Editing a nanobody against a Pseudomonas NIPSNAP domain-containing protein

The target is a NIPSNAP domain-containing protein from Pseudomonas: MITCHVKYVIDPYQVPAFESYSRHWIRVVTRMGGNHHGYFLPAEGANNIAYCLFSFSSLADYEQYRREAGVDPECVQLVTQATEQKLILSYERSFLRPILD

The starting nanobody, numbered sequentially rather than by an antibody scheme: EVQLLESGGGEVQPGGSLRLSCAASGFTLSSSRMSWYRQAPGKQREWVSYITKEGQTYYAESVKGRFTISRDNAKNTLYLQMSSLRAEDTAVYYCAKIDFDDDGGFPFLADIVWGQGTLVTVKP

Backbone model:
């Protein structure tokens, strides 16, 4: 099992739009065979940092998900809209070995 | 410089047909994901169709079976064949070049180039 961790630098004036974006992605990852552990939005401290975590059985399954997402109409529209609105200023991605028990 | 120029819009009767063209310059059209979007008066721009680099096609539910996206790589031109047109199809139609960050999984960012649009009016 492999877990993808993403750290986002988001526009602090657009947190509600980022929340809507995040809710859509939770559904998308789930329907594509992933286990989404959630998005974590600013609460205390920095007002523009968010995180998400989701898992696949292997890096091969993650790569298949990535290829499918790149052609999936909902995914393409989510990325296009987020790009046009400048919701996400930058991100960092890491792949981690999970301990969930 | 990447440019996209739409043409082929106009007025049409309900049930009629139009073919939109999008002439691409500054890049090879088959090297990118290409899409059609539309924007009706007072509404947000909405997705209509797209074609992958490999030539696979996808459609919004509202146009499935009536619209066909295609490309001519020799002319570097994207097409949208529209048939069985309805009043609800009245909009400005835009083509778009959409490049994803292939280094990422999700979520990721895109580079998007829009055309200037072409107006399609379906008479009431």

All structures and effects on binding here are computed, not measured, and may be mistaken.

1. Q: Phe108, in the binder's CDR3 loop, rests against target Val79. What does F108T do? A: The modelled interface improves, and this mutant becomes the baseline, the design that further edits build on. Thr108 keeps the Val79 contact and hydrogen-bonds to target Tyr91. Binder Phe106 gains contacts with target Tyr65, Arg66 and Gly70, while binder Pro107 leaves target Val6 and Tyr8. A small polar side chain probably suits this partly polar site and lets the loop resettle.

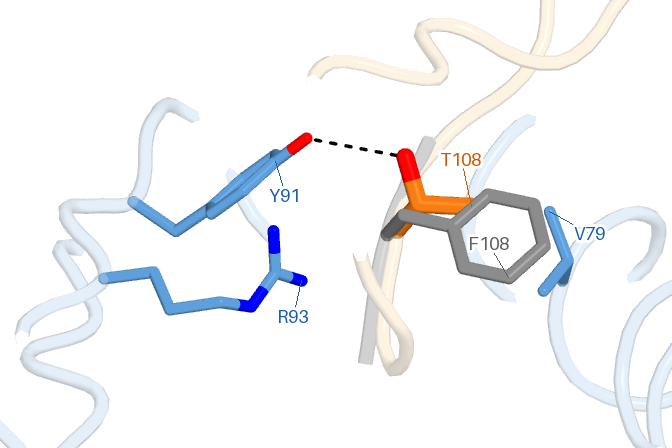
F108T, with the old side chain in gray, the new one in orange, and target Val79, Tyr91 and Arg93 in blue. Each close-up shows one of several predicted models, with close polar atoms joined by dashes; the text goes by what most predictions agree on, which may be fewer bonds.

2. Q: The backbone of CDR3 Gly105 hydrogen-bonds to target Arg93. How does G105W fare? A: It underperforms badly in silico and is dropped. Trp105 lies against target Tyr62, Arg66 and Phe95, but binder Phe106 loses its backbone bond to target Tyr65 and its contacts with Ala69 and Gly70. The large ring seems to find room at its neighbor's expense.

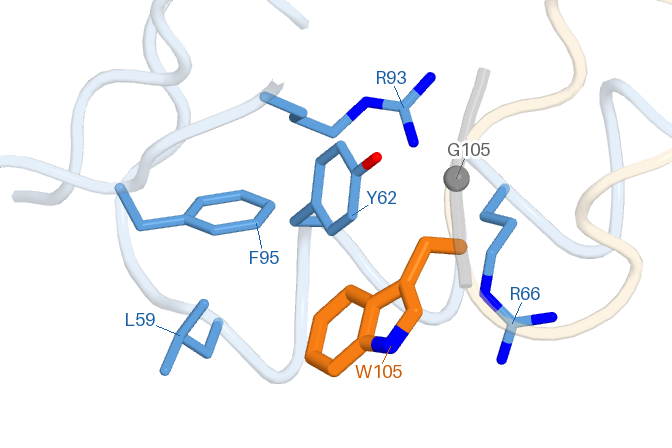
G105W beside target Tyr62, Arg66, Arg93 and Phe95.

3. Q: What follows from A110H, at a CDR3 alanine whose backbone bonds to target Thr83? A: The edit is predicted to be very harmful, so the baseline stands. The mutant cannot be placed reliably on the target, leaving its contacts unknown. With the backbone so close to the target helix, there may be room for a methyl group but not a ring.

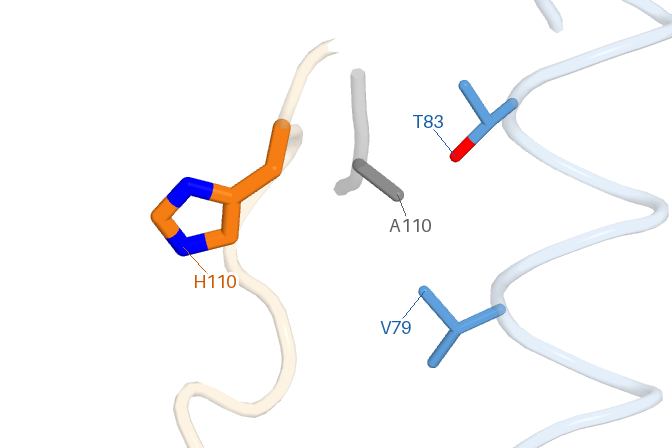
A110H with target Val79 and Thr83.

4. Q: CDR3 Gly104 only grazes target Tyr62, Arg66 and Arg93. What is the effect of G104L? A: The modelled interface deteriorates sharply, and glycine stays. The Leu104 backbone bonds to target Arg93, but binder Gly105 loses its own bond there, and binder Phe106 loses its bond to target Tyr65. Leucine adds no packing of its own and may disturb a turn that depends on glycine's flexibility.

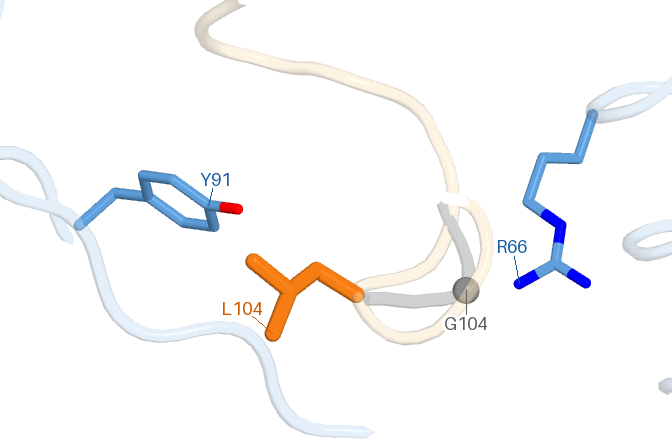
G104L near target Arg66 and Tyr91.

5. Q: CDR3 Pro107 sits against target Trp25 and Phe54, its backbone bonded to Arg93. What happens with P107G? A: This mutant is inferior by the score and is set aside. Gly107 merely brushes target Val79, and the backbone bonds from binder Gly105 and Phe106 to target Arg93, Tyr62 and Tyr65 disappear. In this loop, the rigid proline probably both supplies packing and holds its neighbors in position.

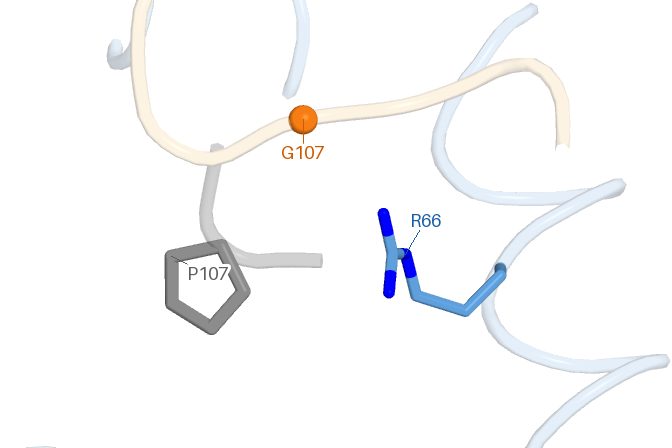
P107G near target Arg66, with the old binder overlaid on the new pose.

6. Q: Binder Thr108 touches target Val79 and hydrogen-bonds to Tyr91. How does T108L compare? A: The edit is expected to hurt, so threonine remains. Leu108 reaches Val6, Tyr8 and Tyr91 on the target's strands but has no hydroxyl to bond with, and binder Phe106 comes away from target Tyr65. Extra hydrophobic contact apparently does not make up for the polar anchor.

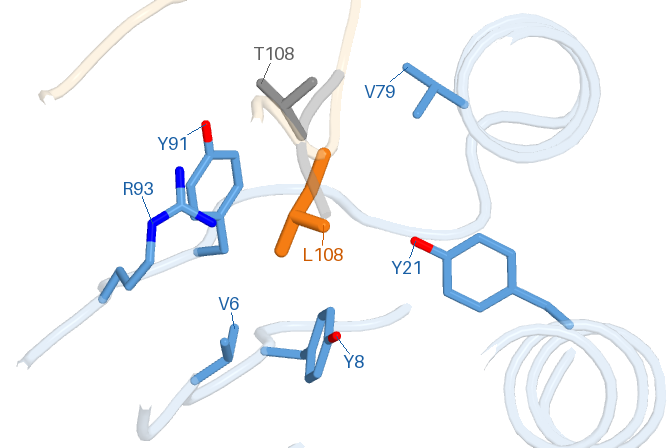
T108L among target Val6, Tyr8, Val79 and Tyr91.

7. Q: Ile98, at the base of CDR3, makes only glancing contact with target Val76 and Thr80. What comes of I98V? A: The mutant is far inferior by the score and is discarded. No dependable model of the complex emerges, and the old contacts do not explain so large an effect from removing one carbon. Ile98 might support the shape of the loop itself.

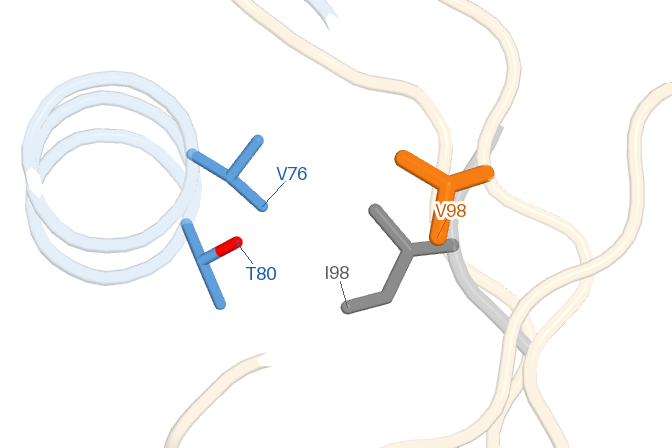
I98V with target Val76 and Thr80.

8. Q: What does G104P do to the binder glycine that skims target Tyr62, Arg66 and Arg93? A: It is predicted to be harmful and is not kept. Pro104 hardly reaches target Arg66, and binder Gly105 and Phe106 lose backbone bonds to target Arg93, Tyr62 and Tyr65. Proline restricts the backbone, so this again suggests that the turn needs glycine's freedom.

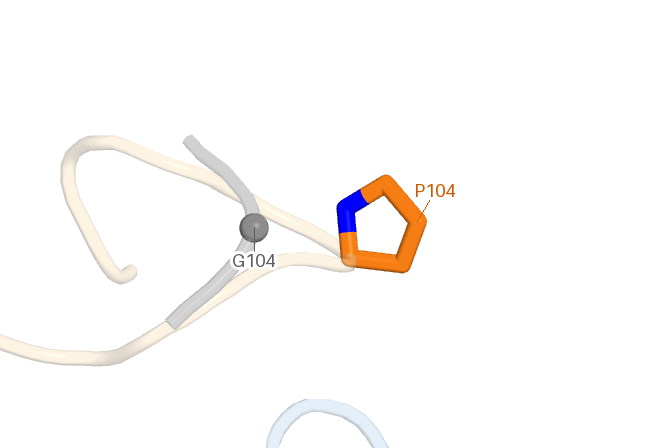
G104P, with the old binder overlaid on the new pose and no target residue near enough to draw.

9. Q: Binder Pro107 meets the rings of target Trp25 and Phe54. What is the result of P107M? A: The edit is expected to hurt a great deal, and the baseline is unchanged. The mutant has no trustworthy placement from which to read contacts. Methionine often suits aromatic surroundings, but here it may be too long, and it also removes proline's constraint on the loop.

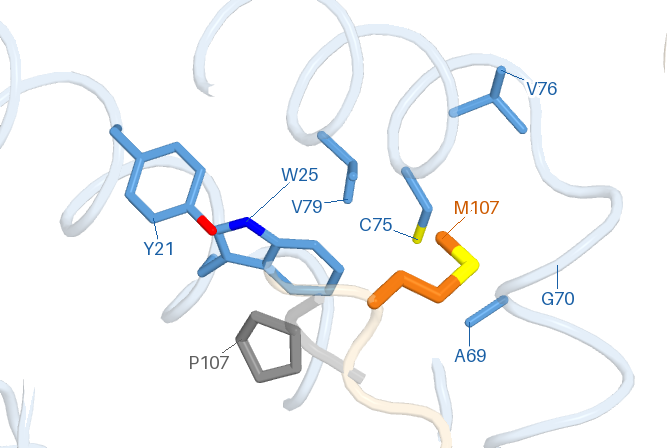
P107M with target Tyr21, Trp25, Ala69 and Val79.

10. Q: CDR3 Phe106 contacts target Trp25, Tyr65, Arg66, Ala69, Gly70 and Val79, with backbone bonds to Tyr62 and Tyr65. How does F106A turn out? A: It outperforms the baseline in silico and is carried forward alongside F108T. Ala106 still touches target Trp25, and its backbone bonds to Tyr65 and Arg66. Binder Pro107 shifts from target Trp25 and Phe54 to Val6 and Tyr8, and binder Asp103 meets target Arg66. Despite its broad contact, the phenyl ring may have kept the loop from seating comfortably.

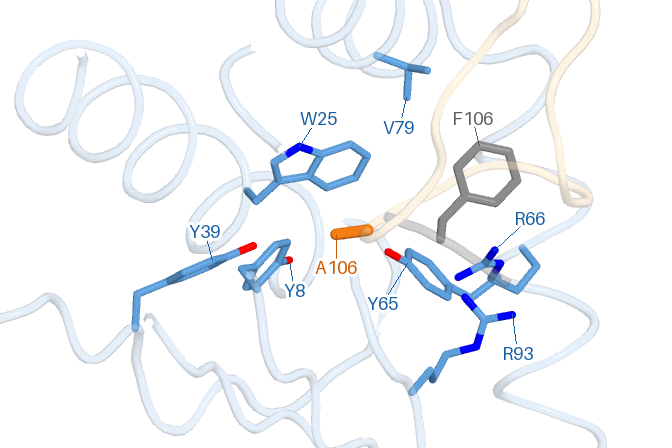
F106A amid target Trp25, Tyr65, Arg66 and Val79.

11. Q: Binder Pro107 now lies on target Val6, Tyr8, Tyr91 and Arg93, with a backbone bond to Arg66. What does P107W bring? A: The modelled interface deteriorates greatly, and the edit is dropped. Trp107 spreads across target Val6, Phe54, Tyr62, Tyr65, Arg66, Tyr91 and Arg93, yet binder Ala106 loses its backbone bond to target Tyr65. As with methionine, bulk here probably displaces the loop.

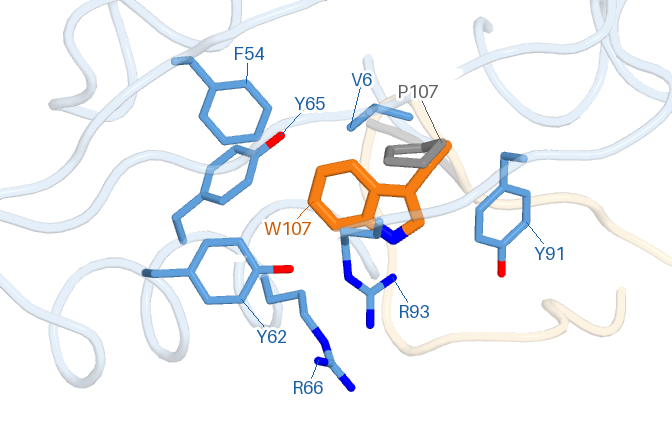
P107W surrounded by target Val6, Phe54, Tyr62, Tyr65 and Tyr91.

12. Q: CDR3 Asp102 forms salt bridges with target Arg66 and Arg93. What is predicted for D102Y? A: This mutant underperforms severely in silico, so aspartate stays. Its position on the target is too uncertain to describe. Neutral tyrosine cannot balance the arginines' positive charge, and the loss of that pairing is the likely cause.

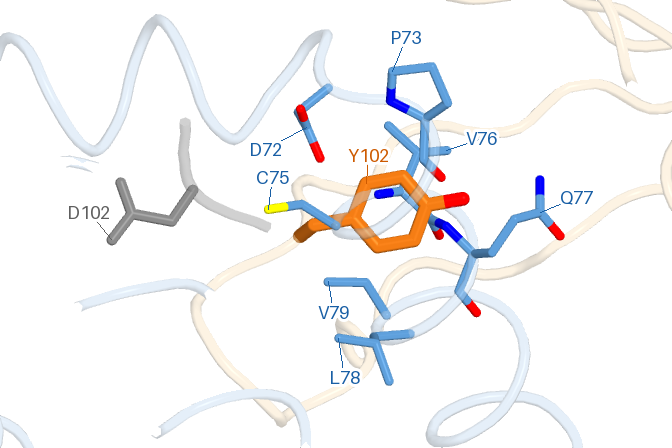
D102Y, with the mutant overlaid on the earlier design's pose, near target Asp72, Pro73, Val76 and Val79.

13. Q: In the current baseline, the backbone of binder Gly104 bonds to target Arg66. How does G104Q do? A: It is inferior by the score and is not adopted. Gln104 only brushes target Tyr62 and Arg66, while binder Ala106 loses its contact with target Trp25 and its bond to Tyr65. Hydrophobic, cyclic and polar replacements all fall short, which points to a need for glycine's backbone geometry.

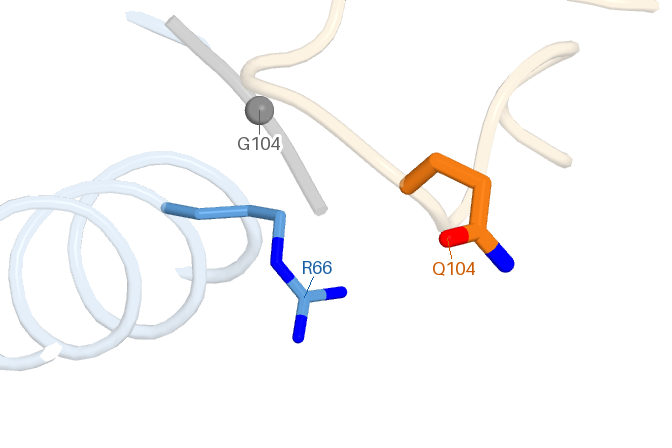
G104Q near target Arg66, with the old binder superimposed on the new pose.

14. Q: CDR3 Phe100 covers target Gly70, Val76 and Val79. What does F100V change? A: The edit is predicted to be strongly harmful, and phenylalanine is retained. The model finds no convincing way to seat the mutant. Valine is also hydrophobic, but probably too short to span this helical patch, where Gly70 leaves space for a flat ring.

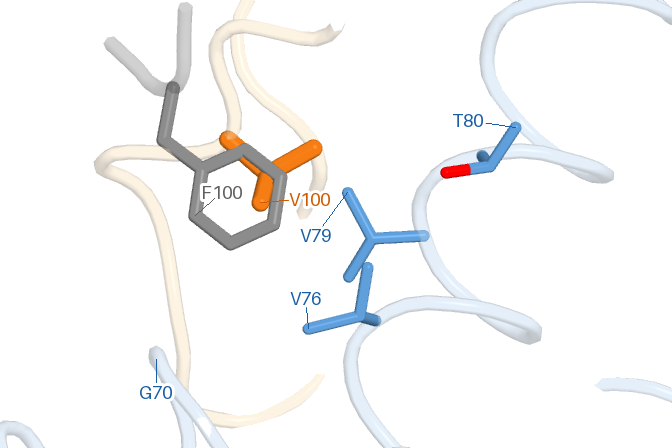
F100V with target Gly70, Val76, Val79 and Thr80.

15. Q: Binder Thr108 now hydrogen-bonds to target Arg66 and touches Val79. What happens when T108F restores the starting residue? A: The modelled interface deteriorates, so Thr108 stays. Phe108 leans on target Trp25 and Val79 but cannot make the hydrogen bond, and binder Asp103 loses contact with target Arg66. A small hydrogen-bonding side chain seems preferred whether binder position 106 holds phenylalanine or alanine.

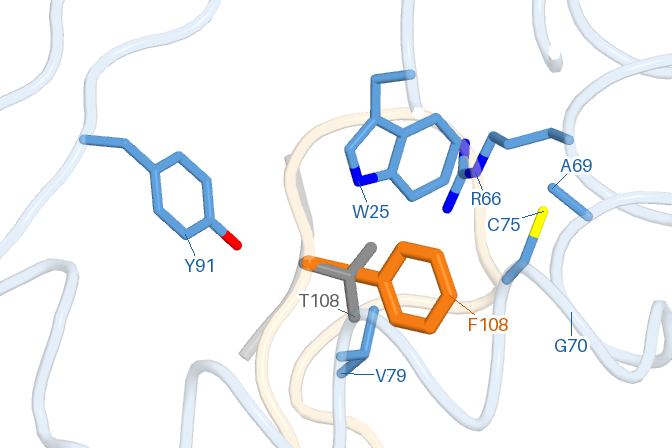
T108F beside target Trp25, Arg66, Val79 and Tyr91.

16. Q: Binder Ala106 touches target Trp25 and makes backbone bonds to Tyr65 and Arg66. Where does A106V lead? A: The mutant underperforms in silico, and alanine is kept. Val106 contacts target Trp25 and Tyr65, but its backbone bonds to Arg93 instead, and binder Pro107 leaves target Tyr8. Since alanine fares better than both valine and phenylalanine, small size probably helps the backbone settle here.

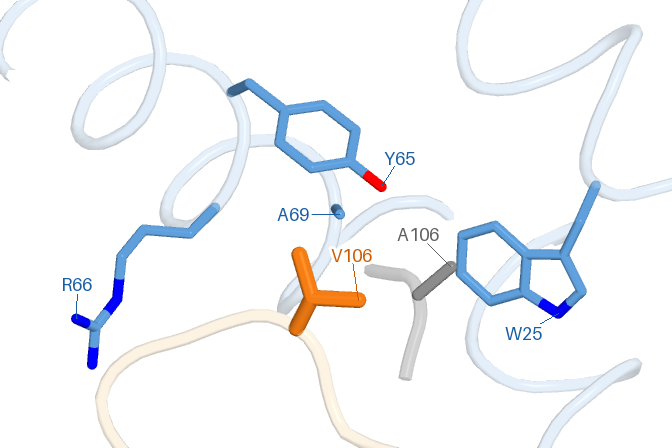
A106V with target Trp25, Tyr65, Arg66 and Ala69, the old binder overlaid on the new pose.

17. Q: Binder Pro107 rests on target Val6, Tyr8, Tyr91 and Arg93 and bonds to Arg66. What does P107G do in this baseline? A: It is far superior by the score and becomes the new baseline. The Gly107 backbone bonds to target Tyr21, binder Asp102 gains a bond to target Tyr91, and binder Ala106 and Thr108 bond to target Arg93. The same edit is predicted to hurt in mutant 5, which differs only in having Phe106. With that ring gone, glycine's flexibility may let the loop reach these polar partners.

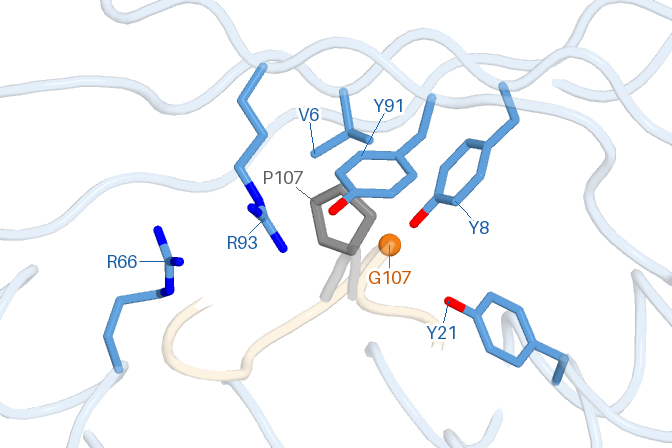
P107G among target Tyr8, Tyr21, Arg66, Tyr91 and Arg93.

18. Q: Arg33, in the binder's CDR1, hydrogen-bonds to the backbone of target Gly70. What is the effect of R33I? A: It is expected to hurt and is not kept. Ile33 scarcely reaches target Gly70. Binder Tyr37 gains bonds to target Gln77 and Thr80, and binder Tyr50 to target Asp72, but some packing on target Val71 and Ala82 is lost. A shorter, nonpolar side chain likely cannot replace arginine's reach and hydrogen bond.

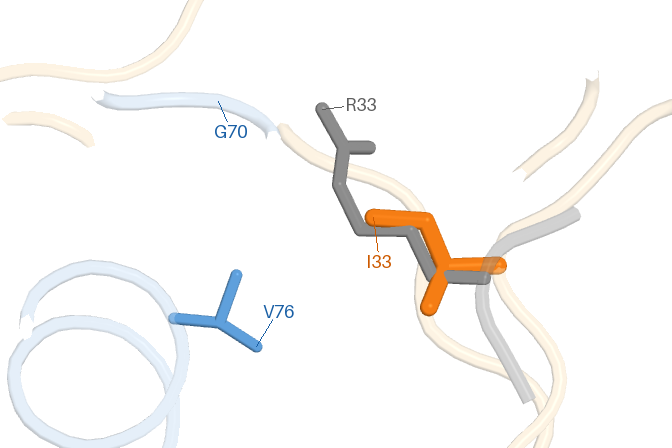
R33I near target Gly70 and Val76.

The best design overall is mutant 17, which carries F106A, P107G and F108T. It far outperforms the start in silico, and its interface is predicted with confidence.

Its sequence: EVQLLESGGGEVQPGGSLRLSCAASGFTLSSSRMSWYRQAPGKQREWVSYITKEGQTYYAESVKGRFTISRDNAKNTLYLQMSSLRAEDTAVYYCAKIDFDDDGGAGTLADIVWGQGTLVTVKP

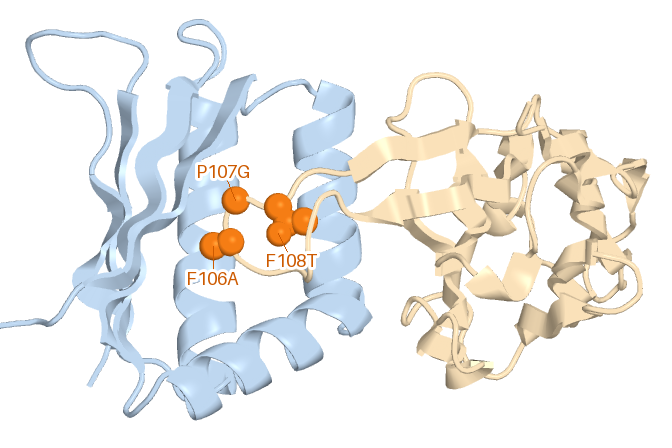
The whole final complex, with the target in pale blue, the binder in pale orange and the side chains that differ from the start as orange spheres.

Against this target, the predictions favor hydrophobic cover for the helices. Binder Phe100 lies over target Gly70, Val76 and Val79, with binder Ile98 also touching Val76, and neither tolerates shortening to valine. Binder Arg33 and the small Ala110 add hydrogen bonds to target Gly70 and Thr83, respectively. Binder Trp47, Tyr50, Thr52, Tyr58, Leu109, Ile112 and Trp114 extend the modelled contact, though no edit tests them.

Around target Tyr21, Tyr65, Arg66, Tyr91 and Arg93, the predictions favor a slim, flexible CDR3 rich in hydrogen bonds. In the binder, that means aspartate at 102 to pair with the arginines, glycine at 104 and 105, alanine at 106, threonine at 108, and glycine at 107 provided that 106 is already alanine. They disfavor removing the charge at 102, placing large hydrophobic residues at 108, and adding bulk from 104 to 107, where a big side chain can touch more of the target yet cost the loop its backbone hydrogen bonds.